# Mutations in an antibody Fv against a bacterial cytoplasmic protein

Target, a bacterial cytoplasmic protein: MDPTLIKAAINQVMPFGKYAGRRLFHLPEPYLVWFHKQGFPESKLGEQLALMYEIKLNGLESVVEPLLDDD

Starting Fv (heavy chain H: and light chain L:, each numbered sequentially): VH: QVQLVQSGAEVKKPGASVKVSCKASGYTFFNYLINWMRQAPGQGLEWMGWIDNDEGDTTYADKFQGRVTFTLDTSISTAYMELSRLRSDDTAVYYCARDEFGAYNILEYWGQGTLVTVSS VL: DVVMTQSPLSLPVTLGQPASISCRSSQSFLNPNVPTPLHWYLQKPGQSPQLLIYLASNRFSGVPDRFSGSGSGTDFTLKISRVEAEDVGVYYCMQLSGSTSTFGQGTKLEIK

Co-folded model of the target and the binder:
């Protein structure tokens, strides 16, 4: 899995909805599970949400966390 | 099968407050947004804001900031909208509606509406 | 706030004829990285609004296929291929931008 794609995904800011303004890394797992059940959007954001879903599904948060940008 | 049932019509005087309830039934009251809208007689829909049921975070439209408060009582699956310092142009039907999971604000379930009349 | 401008505001239509309703946004939704959070509702006389179209072009469950949505950027359109008597009411577009939404002014469709 490309580390550049992972870094871009986890640092992507959610652009709308109840978690607008949060980085995808900080989205709650039930929210990502809901997207998975409904189908991720056919867009770059959708691909990034799917990647974050896979990170949480596989318990890889601590592995990718060092790639988070500083606030 | 989701139903949103709102409280009954209210008549208020200018300067008073009103609190409208919106009770959900037919499934769990978990992981969604309750939106509030209003519609003055003969006018269009106006979005007032939402409350998330997970963390209780609120967003209010600028026009209502400082006058409206949204709350939840999750033990009875009920959302509340309180509008204070009422004036005659607050006369409207008030609606609650639900966005499942709070992603796109797609309002597929609506309450029946609550008429609030503000008159002296 | 994002302003949604509908046209026309009043739309008299002959039964069986097509109808078209426009919704224009003061802010562009031309971001290919995100879905377009633009939805259409119908409010029939004496009823609560009901969802017709979500995310610009998706018909909600149970909505007849004579309804279609299209558009991108700032310009969005709801079309009814053959107007039926049950289509009478006020049509609203609604957008989500960040964590806030706004409605258009509404378009009243009536049979002439």
């Amino acid at each position: 899995m490309d580390p550049t794609l992972i870094k871009a995904a986890i640092n992507q800011v959610m652009p709308f909805g109840k978690y607008a303004g949060r980085r995808l890394f900080h989205l709650p797992e039930p929210y990502l599970v809901w997207f998975h059940k409904q189908g991720f959007p056919e867009s770059k954001l959708g691909e990034q949400l799917a990647l974050m879903y896979e990170i949480k599904l596989n318990g890889l948060e601590s592995v990718v966390e060092p790639l988070l940008d500083d606030d | 099968q989701v139903q949103l049932v709102q409280s009954g019509a209210e008549v208020k005087k200018p300067g008073a407050s009103v609190k409208v309830s919106c009770k959900a039934s037919g499934y769990t009251f978990f992981n969604y947004l309750i939106n509030w809208m209003r519609q003055a007689p003969g006018q269009g829909l106006e979005w007032m804001g939402w409350i998330d049921n997970d963390e209780g975070d609120t967003t209010y439209a600028d026009k209502f900031q400082g006058r409206v408060t949204f709350t939840l009582d999750t033990s009875i699956s009920t959302a509340y909208m309180e509008l204070s310092r009422l004036r005659s142009d607050d006369t409207a039907v008030y609606y609650c509606a639900r966005d499942e999971f709070g992603a796109y604000n797609i309002l597929e379930y609506w309450g029946q509406g609550t008429l609030v009349t503000v008159s002296s | 706030d994002v302003v949604m401008t509908q046209s026309p505001l009043s739309l008299p239509v002959t039964l069986g004829q097509p109808a078209s309703i426009s919704c224009r946004s003061s802010q562009s939704f031309l971001n290919p990285n995100v879905p377009t959070p633009l939805h259409w509702y119908l409010q029939k006389p004496g009823q609560s609004p009901q969802l017709l179209i979500y995310l610009a072009s998706n018909r909600f469950s149970g909505v007849p296929d004579r309804f279609s949505g299209s558009g991108s950027g700032t310009d969005f359109t709801l079309k009814i291929s053959r107007v039926e008597a049950e289509d009478v009411g006020v049509y609203y577009c609604m957008q989500l931008s960040g964590s806030t939404s706004t409605f258009g002014q509404g378009t009243k469709l009536e049979i002439k």

All structures and binding effects described here are computed, not measured in a laboratory.

## Step 1: threonine in place of H:Gly102

H:Gly102, in CDR-H3, makes backbone hydrogen bonds to target Lys18 and Tyr31. Threonine is predicted to be damaging, and the complex cannot be modelled reliably. A branched side chain probably obstructs the close approach these bonds need.

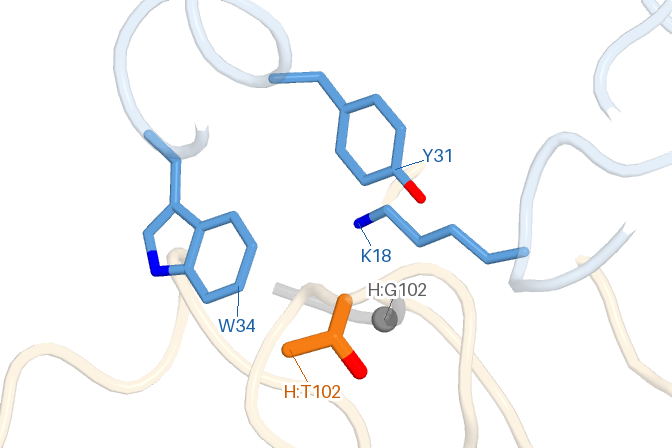
Threonine (orange) in place of H:Gly102 (gray), overlaid on the earlier pose, with target Lys18, Tyr31 and Trp34 (blue). Dashes in these pictures mark polar contacts in a single prediction; the text follows the consensus of the predictions, so the two can differ.

## Step 2: leucine in place of H:Asp52, tyrosine in place of H:Phe101, isoleucine in place of L:Ser99

H:Asp52 lies against target Lys18, H:Phe101 covers target Pro30, Tyr31 and Trp34, and L:Ser99 grazes target Gly17 and Ala20. Predicted affinity falls sharply. No dependable binding arrangement emerges, and the loss cannot be assigned to one mutation.

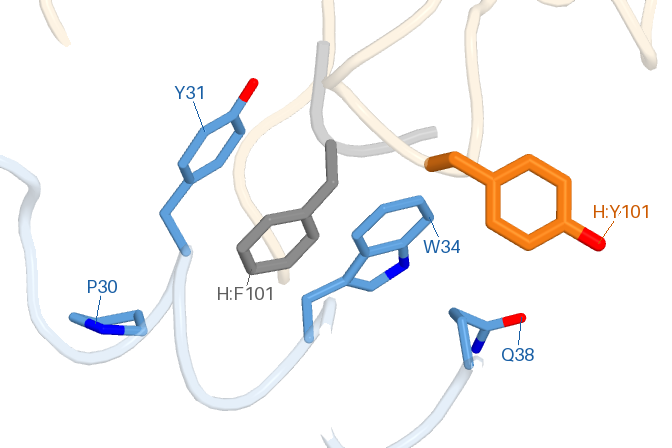
Tyrosine in place of H:Phe101, overlaid on the earlier pose, with target Pro30, Tyr31, Trp34 and Gln38.

## Step 3: tryptophan in place of L:Asn33

L:Asn33, in CDR-L1, touches target Lys44 and hydrogen-bonds through its backbone to target Ser43 and Leu45. Tryptophan is predicted to be tolerated, though it is not kept. These contacts all persist, probably because they depend mostly on the main chain.

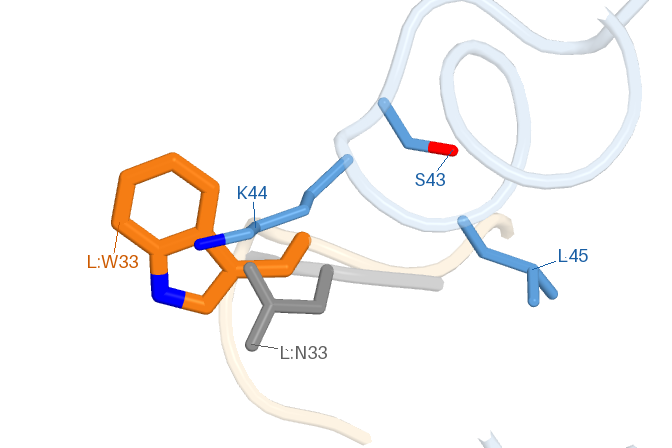
Tryptophan in place of L:Asn33, with target Ser43, Lys44 and Leu45.

## Step 4: proline in place of H:Phe101

This CDR-H3 ring rests on Pro30, Tyr31 and Trp34 of a target helix. The predicted effect of proline is negative, and the binder's placement becomes uncertain. Proline removes aromatic surface and constrains the backbone, either of which could explain the loss.

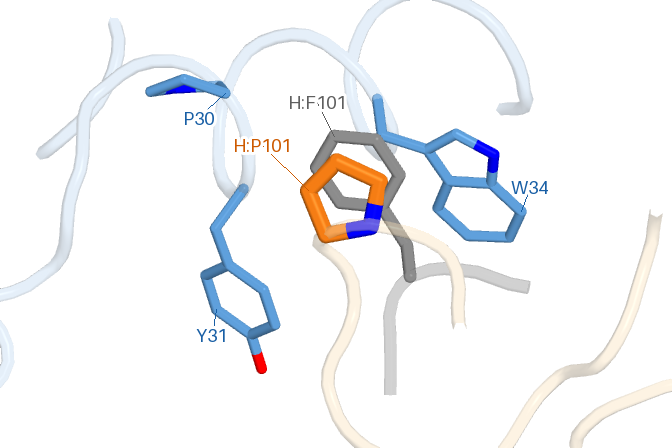
Proline in place of H:Phe101, with target Pro30, Tyr31 and Trp34.

## Step 5: histidine in place of H:Tyr32

H:Tyr32, in CDR-H1, has no lasting target contact. Predicted affinity holds level, so the starting design stays. Histidine also makes no stable contact, and a new hydrogen bond from H:Glu55 to target Tyr19 brings no evident benefit.

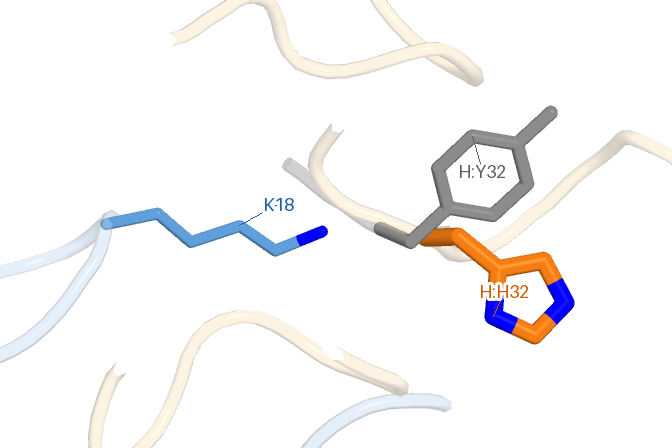
Histidine in place of H:Tyr32, with target Lys18.

## Step 6: aspartate in place of H:Glu100

H:Glu100, in CDR-H3, only brushes target Trp34. The variant is predicted to bind much more tightly and becomes the best design so far. Aspartate settles against Trp34, while L:Asn33 gains a backbone hydrogen bond with target Lys44 and H:Ala103 leaves target Tyr31. Being one methylene shorter with the same charge, aspartate may seat the loop better against the helix.

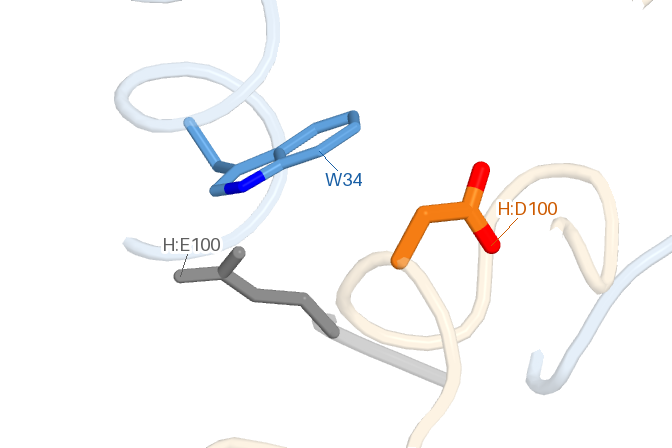
Aspartate in place of H:Glu100, with target Trp34.

## Step 7: glutamine in place of H:Asp52

H:Asp52, in CDR-H2, now forms a salt bridge with target Lys18. The predicted effect is neutral, and aspartate stays. Glutamine lies against Lys18 and hydrogen-bonds to its backbone, which may compensate for the lost charge pair.

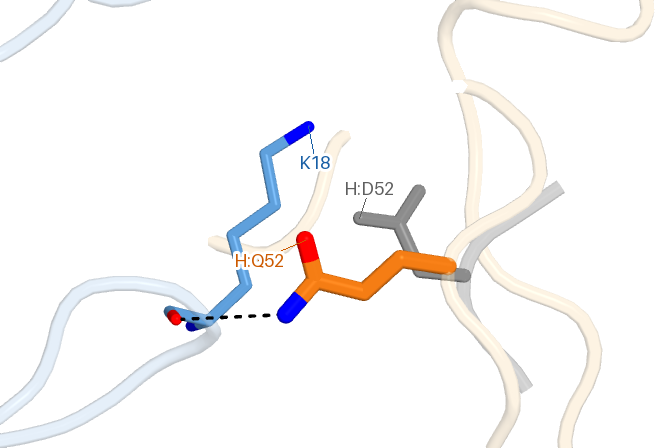
Glutamine in place of H:Asp52, with target Lys18.

## Step 8: valine in place of L:Ala56

L:Ala56, in CDR-L2, makes no persistent target contact. Valine is predicted to be advantageous and is carried forward with H:Asp100. It does not engage the target either, so contacts leave the gain unexplained.

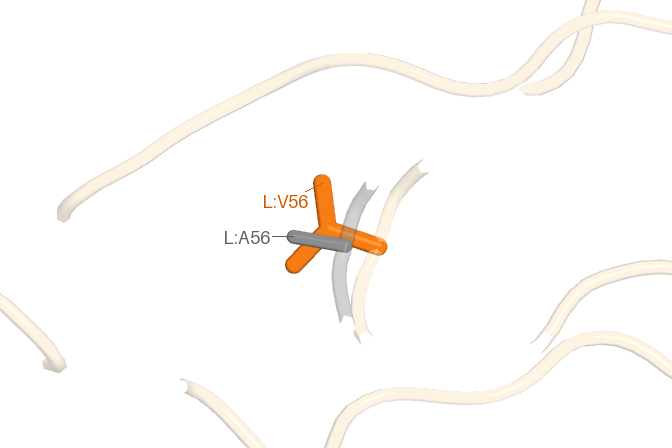
Valine in place of L:Ala56, with no target residue close enough to show.

## Step 9: leucine in place of L:Ser97

L:Ser97, in CDR-L3, has no regular partner on the target. Predicted affinity is about unchanged, and serine stays. Leucine finds no partner either, which probably explains the indifference.

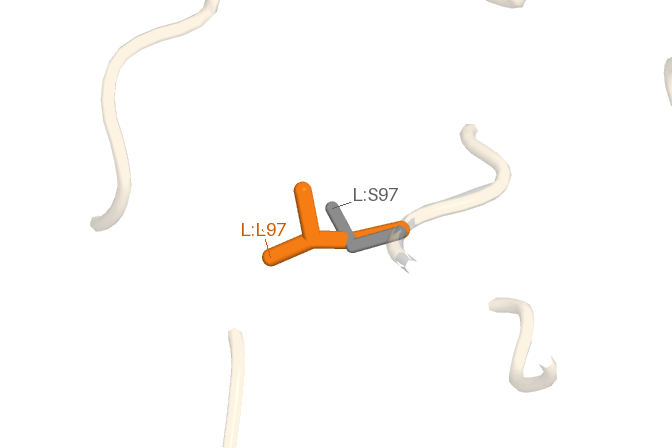
Leucine in place of L:Ser97, with no target residue nearby.

## Step 10: glutamate in place of H:Asp100, alanine in place of L:Phe60, proline in place of L:Ser99

H:Asp100 contacts target Trp34, L:Ser99 skims target Gly17 and Ala20, and L:Phe60 sits off the interface. The variant is predicted to bind far more weakly.

The binder shifts. Glutamate hydrogen-bonds to Trp34 and, through its backbone, to target Lys18, which proline also touches. Contacts form with target Tyr19 and Arg22, but H:Asp52 loses its salt bridge, H:Phe101 leaves Trp34 and H:Trp50 leaves Gly17. Given step 6, restoring glutamate probably contributes to the fall.

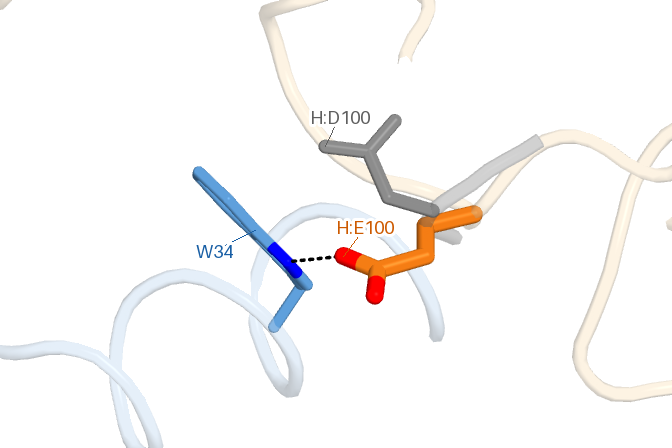
Glutamate in place of H:Asp100, with target Trp34 and the old binder overlaid on the new pose.

## Step 11: tryptophan in place of H:Tyr104

H:Tyr104, in CDR-H3, nestles against target Phe16 and Phe35. Tryptophan is predicted to be tolerated but is not adopted. It keeps both partners and reaches target Met14. Elsewhere, L:Ser99 hydrogen-bonds to the target Gly17 backbone and L:Pro35 loses Phe16, so gains and losses may cancel.

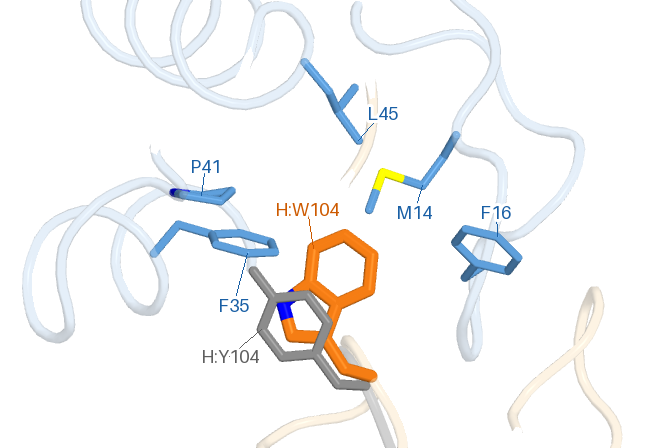
Tryptophan in place of H:Tyr104, with target Met14, Phe16 and Phe35.

## Step 12: leucine in place of H:Asp100

The aspartate sits against target Trp34. With leucine, predicted affinity drops steeply. Leucine scarcely reaches Trp34, H:Gly102 loses its hydrogen bond to target Tyr31, and H:Trp50 leaves target Gly17. A bulkier, nonpolar side chain seems to unseat the loop, even beside an aromatic partner.

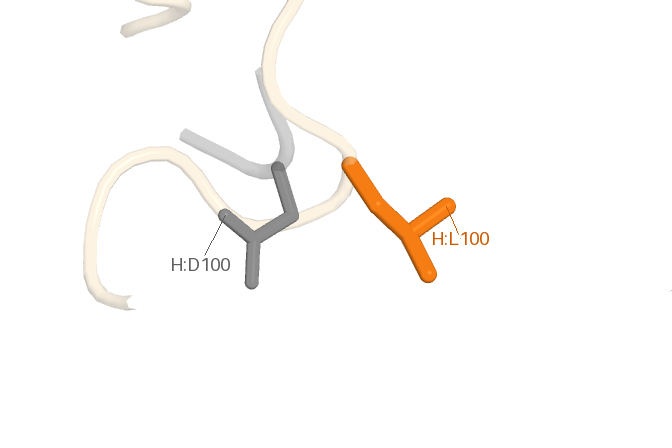
Leucine in place of H:Asp100, with the old binder overlaid on the new pose and no target residue nearby.

## Step 13: arginine in place of H:Ala103

H:Ala103, in CDR-H3, touches target Trp34 and Phe35. The predicted effect is neutral, and alanine stays. Arginine also reaches target Tyr31 and Gln38, but H:Asp100 loses Trp34 and H:Trp50 loses target Lys18. The long side chain apparently trades some contacts for others.

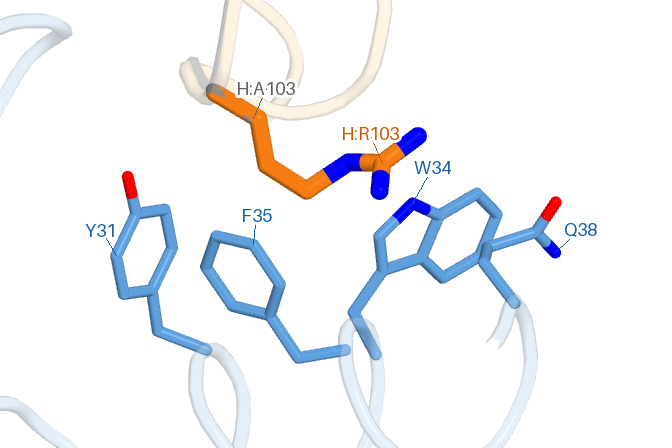
Arginine in place of H:Ala103, with target Tyr31, Trp34, Phe35 and Gln38.

## Step 14: serine in place of H:Phe29

H:Phe29, in CDR-H1, has no stable target contact. Serine is predicted to be severely damaging. It grazes target Trp34, and although H:Asn31 and H:Asn53 gain contacts, H:Asp52 loses its salt bridge and H:Phe101 leaves target Tyr31. The phenylalanine may support the heavy-chain loops from within.

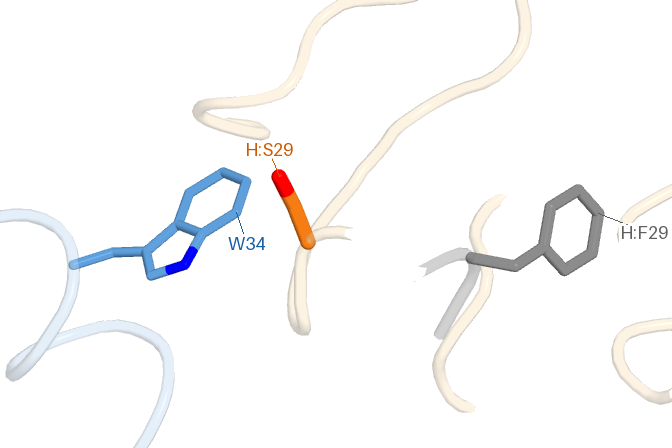
Serine in place of H:Phe29, with target Trp34 and the old binder overlaid on the new pose.

## Step 15: methionine in place of H:Ile106

H:Ile106 lies in CDR-H3 without engaging the target. Predicted affinity hardly moves, and isoleucine stays. Methionine also remains off the interface, plausibly filling the same hydrophobic role.

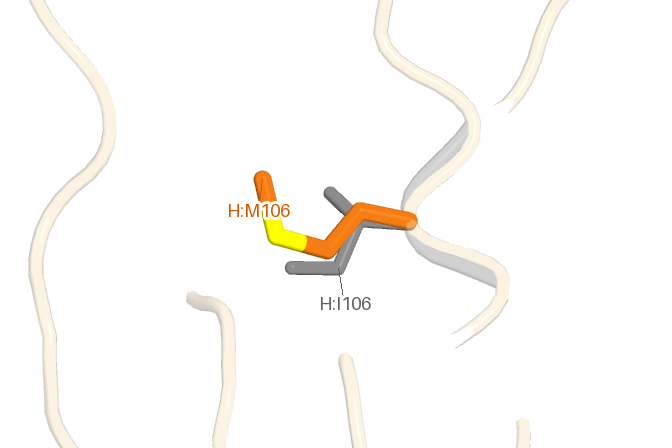
Methionine in place of H:Ile106, with no target residue in range.

## Step 16: isoleucine in place of L:Thr36, leucine in place of L:Pro37, alanine in place of L:Phe60

Of these, only L:Pro37 in CDR-L1 consistently touches the target, at Phe16. The combination is predicted to be tolerated but is not kept. Leucine preserves that nonpolar contact, which may be enough. H:Ala103 gains target Tyr31 and H:Tyr104 gains target Trp34, while H:Trp50 loses target Lys18.

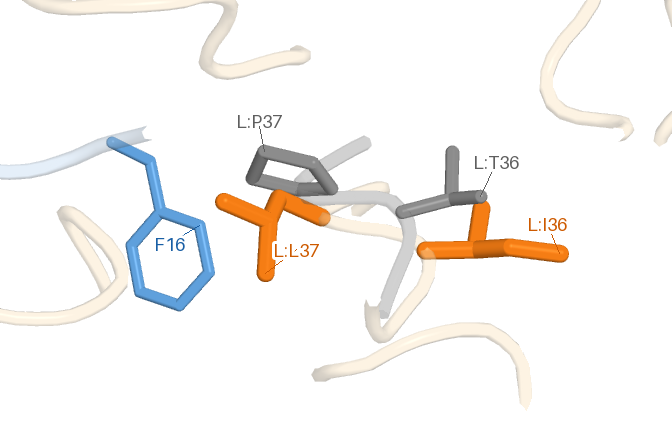
Leucine in place of L:Pro37 and isoleucine in place of L:Thr36, with target Phe16.

## Step 17: glutamine in place of H:Asp100

The aspartate's partner is again target Trp34. The predicted effect is strongly negative. Glutamine still lies against Trp34, so contacts do not explain the loss. Taken with glutamate and leucine, it suggests a need for a short side chain, perhaps also an acidic one.

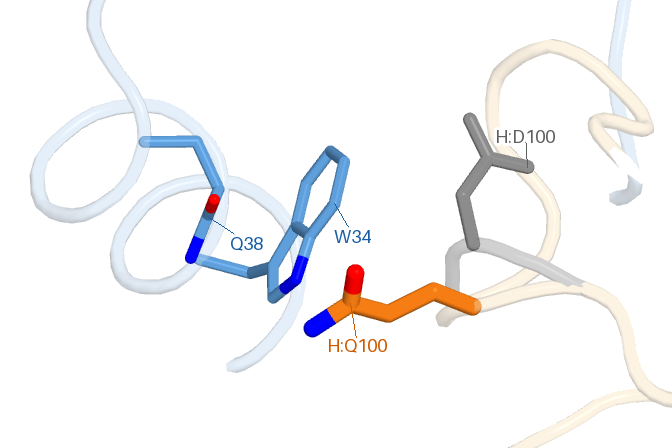
Glutamine in place of H:Asp100, with target Trp34 and Gln38.

## Step 18: glycine in place of H:Asn105, phenylalanine in place of L:Val34, leucine in place of L:Ser97

L:Val34, in CDR-L1, touches target Pro15, Phe16 and Leu45, while the other two lack lasting contacts. Predicted affinity rises, and all three mutations are kept.

Phenylalanine retains Pro15 and Leu45 and exchanges Phe16 for target Gln12. L:Pro35 gains Leu45, and H:Trp50 loses target Gly17. The glycine and leucine stay off the interface, and leucine alone is neutral in step 9. The ring may cover this patch better, or glycine may relax CDR-H3, but neither is tested alone.

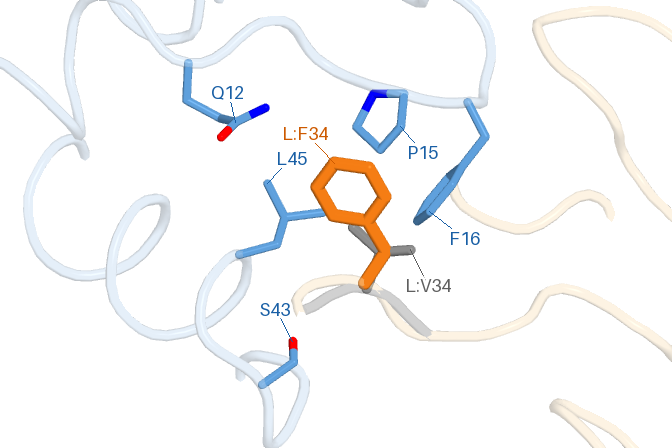
Phenylalanine in place of L:Val34, with target Gln12, Pro15, Phe16 and Leu45.

## The resulting design and what the predictions favor

The best design overall carries H:Asp100, H:Gly105, L:Phe34, L:Val56 and L:Leu97. It is predicted to bind far more tightly than the start, through a confidently modelled interface.

Final sequence: VH: QVQLVQSGAEVKKPGASVKVSCKASGYTFFNYLINWMRQAPGQGLEWMGWIDNDEGDTTYADKFQGRVTFTLDTSISTAYMELSRLRSDDTAVYYCARDDFGAYGILEYWGQGTLVTVSS VL: DVVMTQSPLSLPVTLGQPASISCRSSQSFLNPNFPTPLHWYLQKPGQSPQLLIYLVSNRFSGVPDRFSGSGSGTDFTLKISRVEAEDVGVYYCMQLLGSTSTFGQGTKLEIK

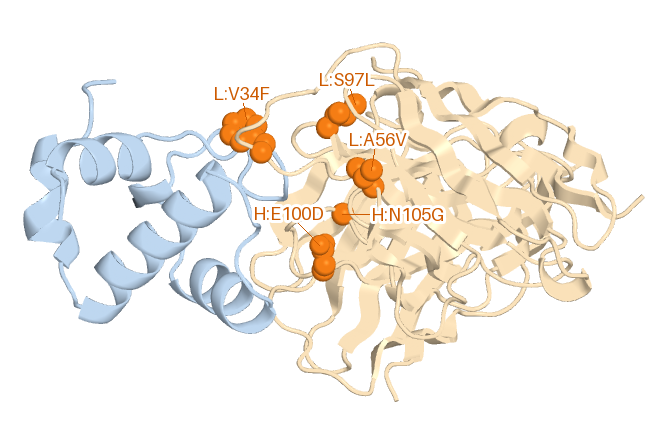
The final complex, with the target pale blue, the binder pale orange and side chains that differ from the start as orange spheres.

Against the target helix bearing Tyr31, Trp34 and Phe35, the predictions favor a CDR-H3 with short, acidic H:Asp100, aromatic H:Phe101 and H:Gly102 for close backbone hydrogen bonding. H:103 accepts alanine or arginine, and H:104 either tyrosine or tryptophan.

Along the target loop, H:Leu33, H:Trp50 and a polar residue at H:52, aspartate or glutamine, surround target Lys18, while L:Gly98 pairs with the backbone of target Gly17. The patch of target Pro15, Phe16, Pro41 and Leu45 suits nonpolar side chains such as L:Phe34, L:Pro35, L:Pro37 and L:Leu96, with L:33 apparently contributing mainly its backbone.

The predictions disfavor glutamate, glutamine or leucine at H:100, proline at H:101 and threonine at H:102. Away from the interface, they favor valine at L:56 and keeping the bulky H:Phe29.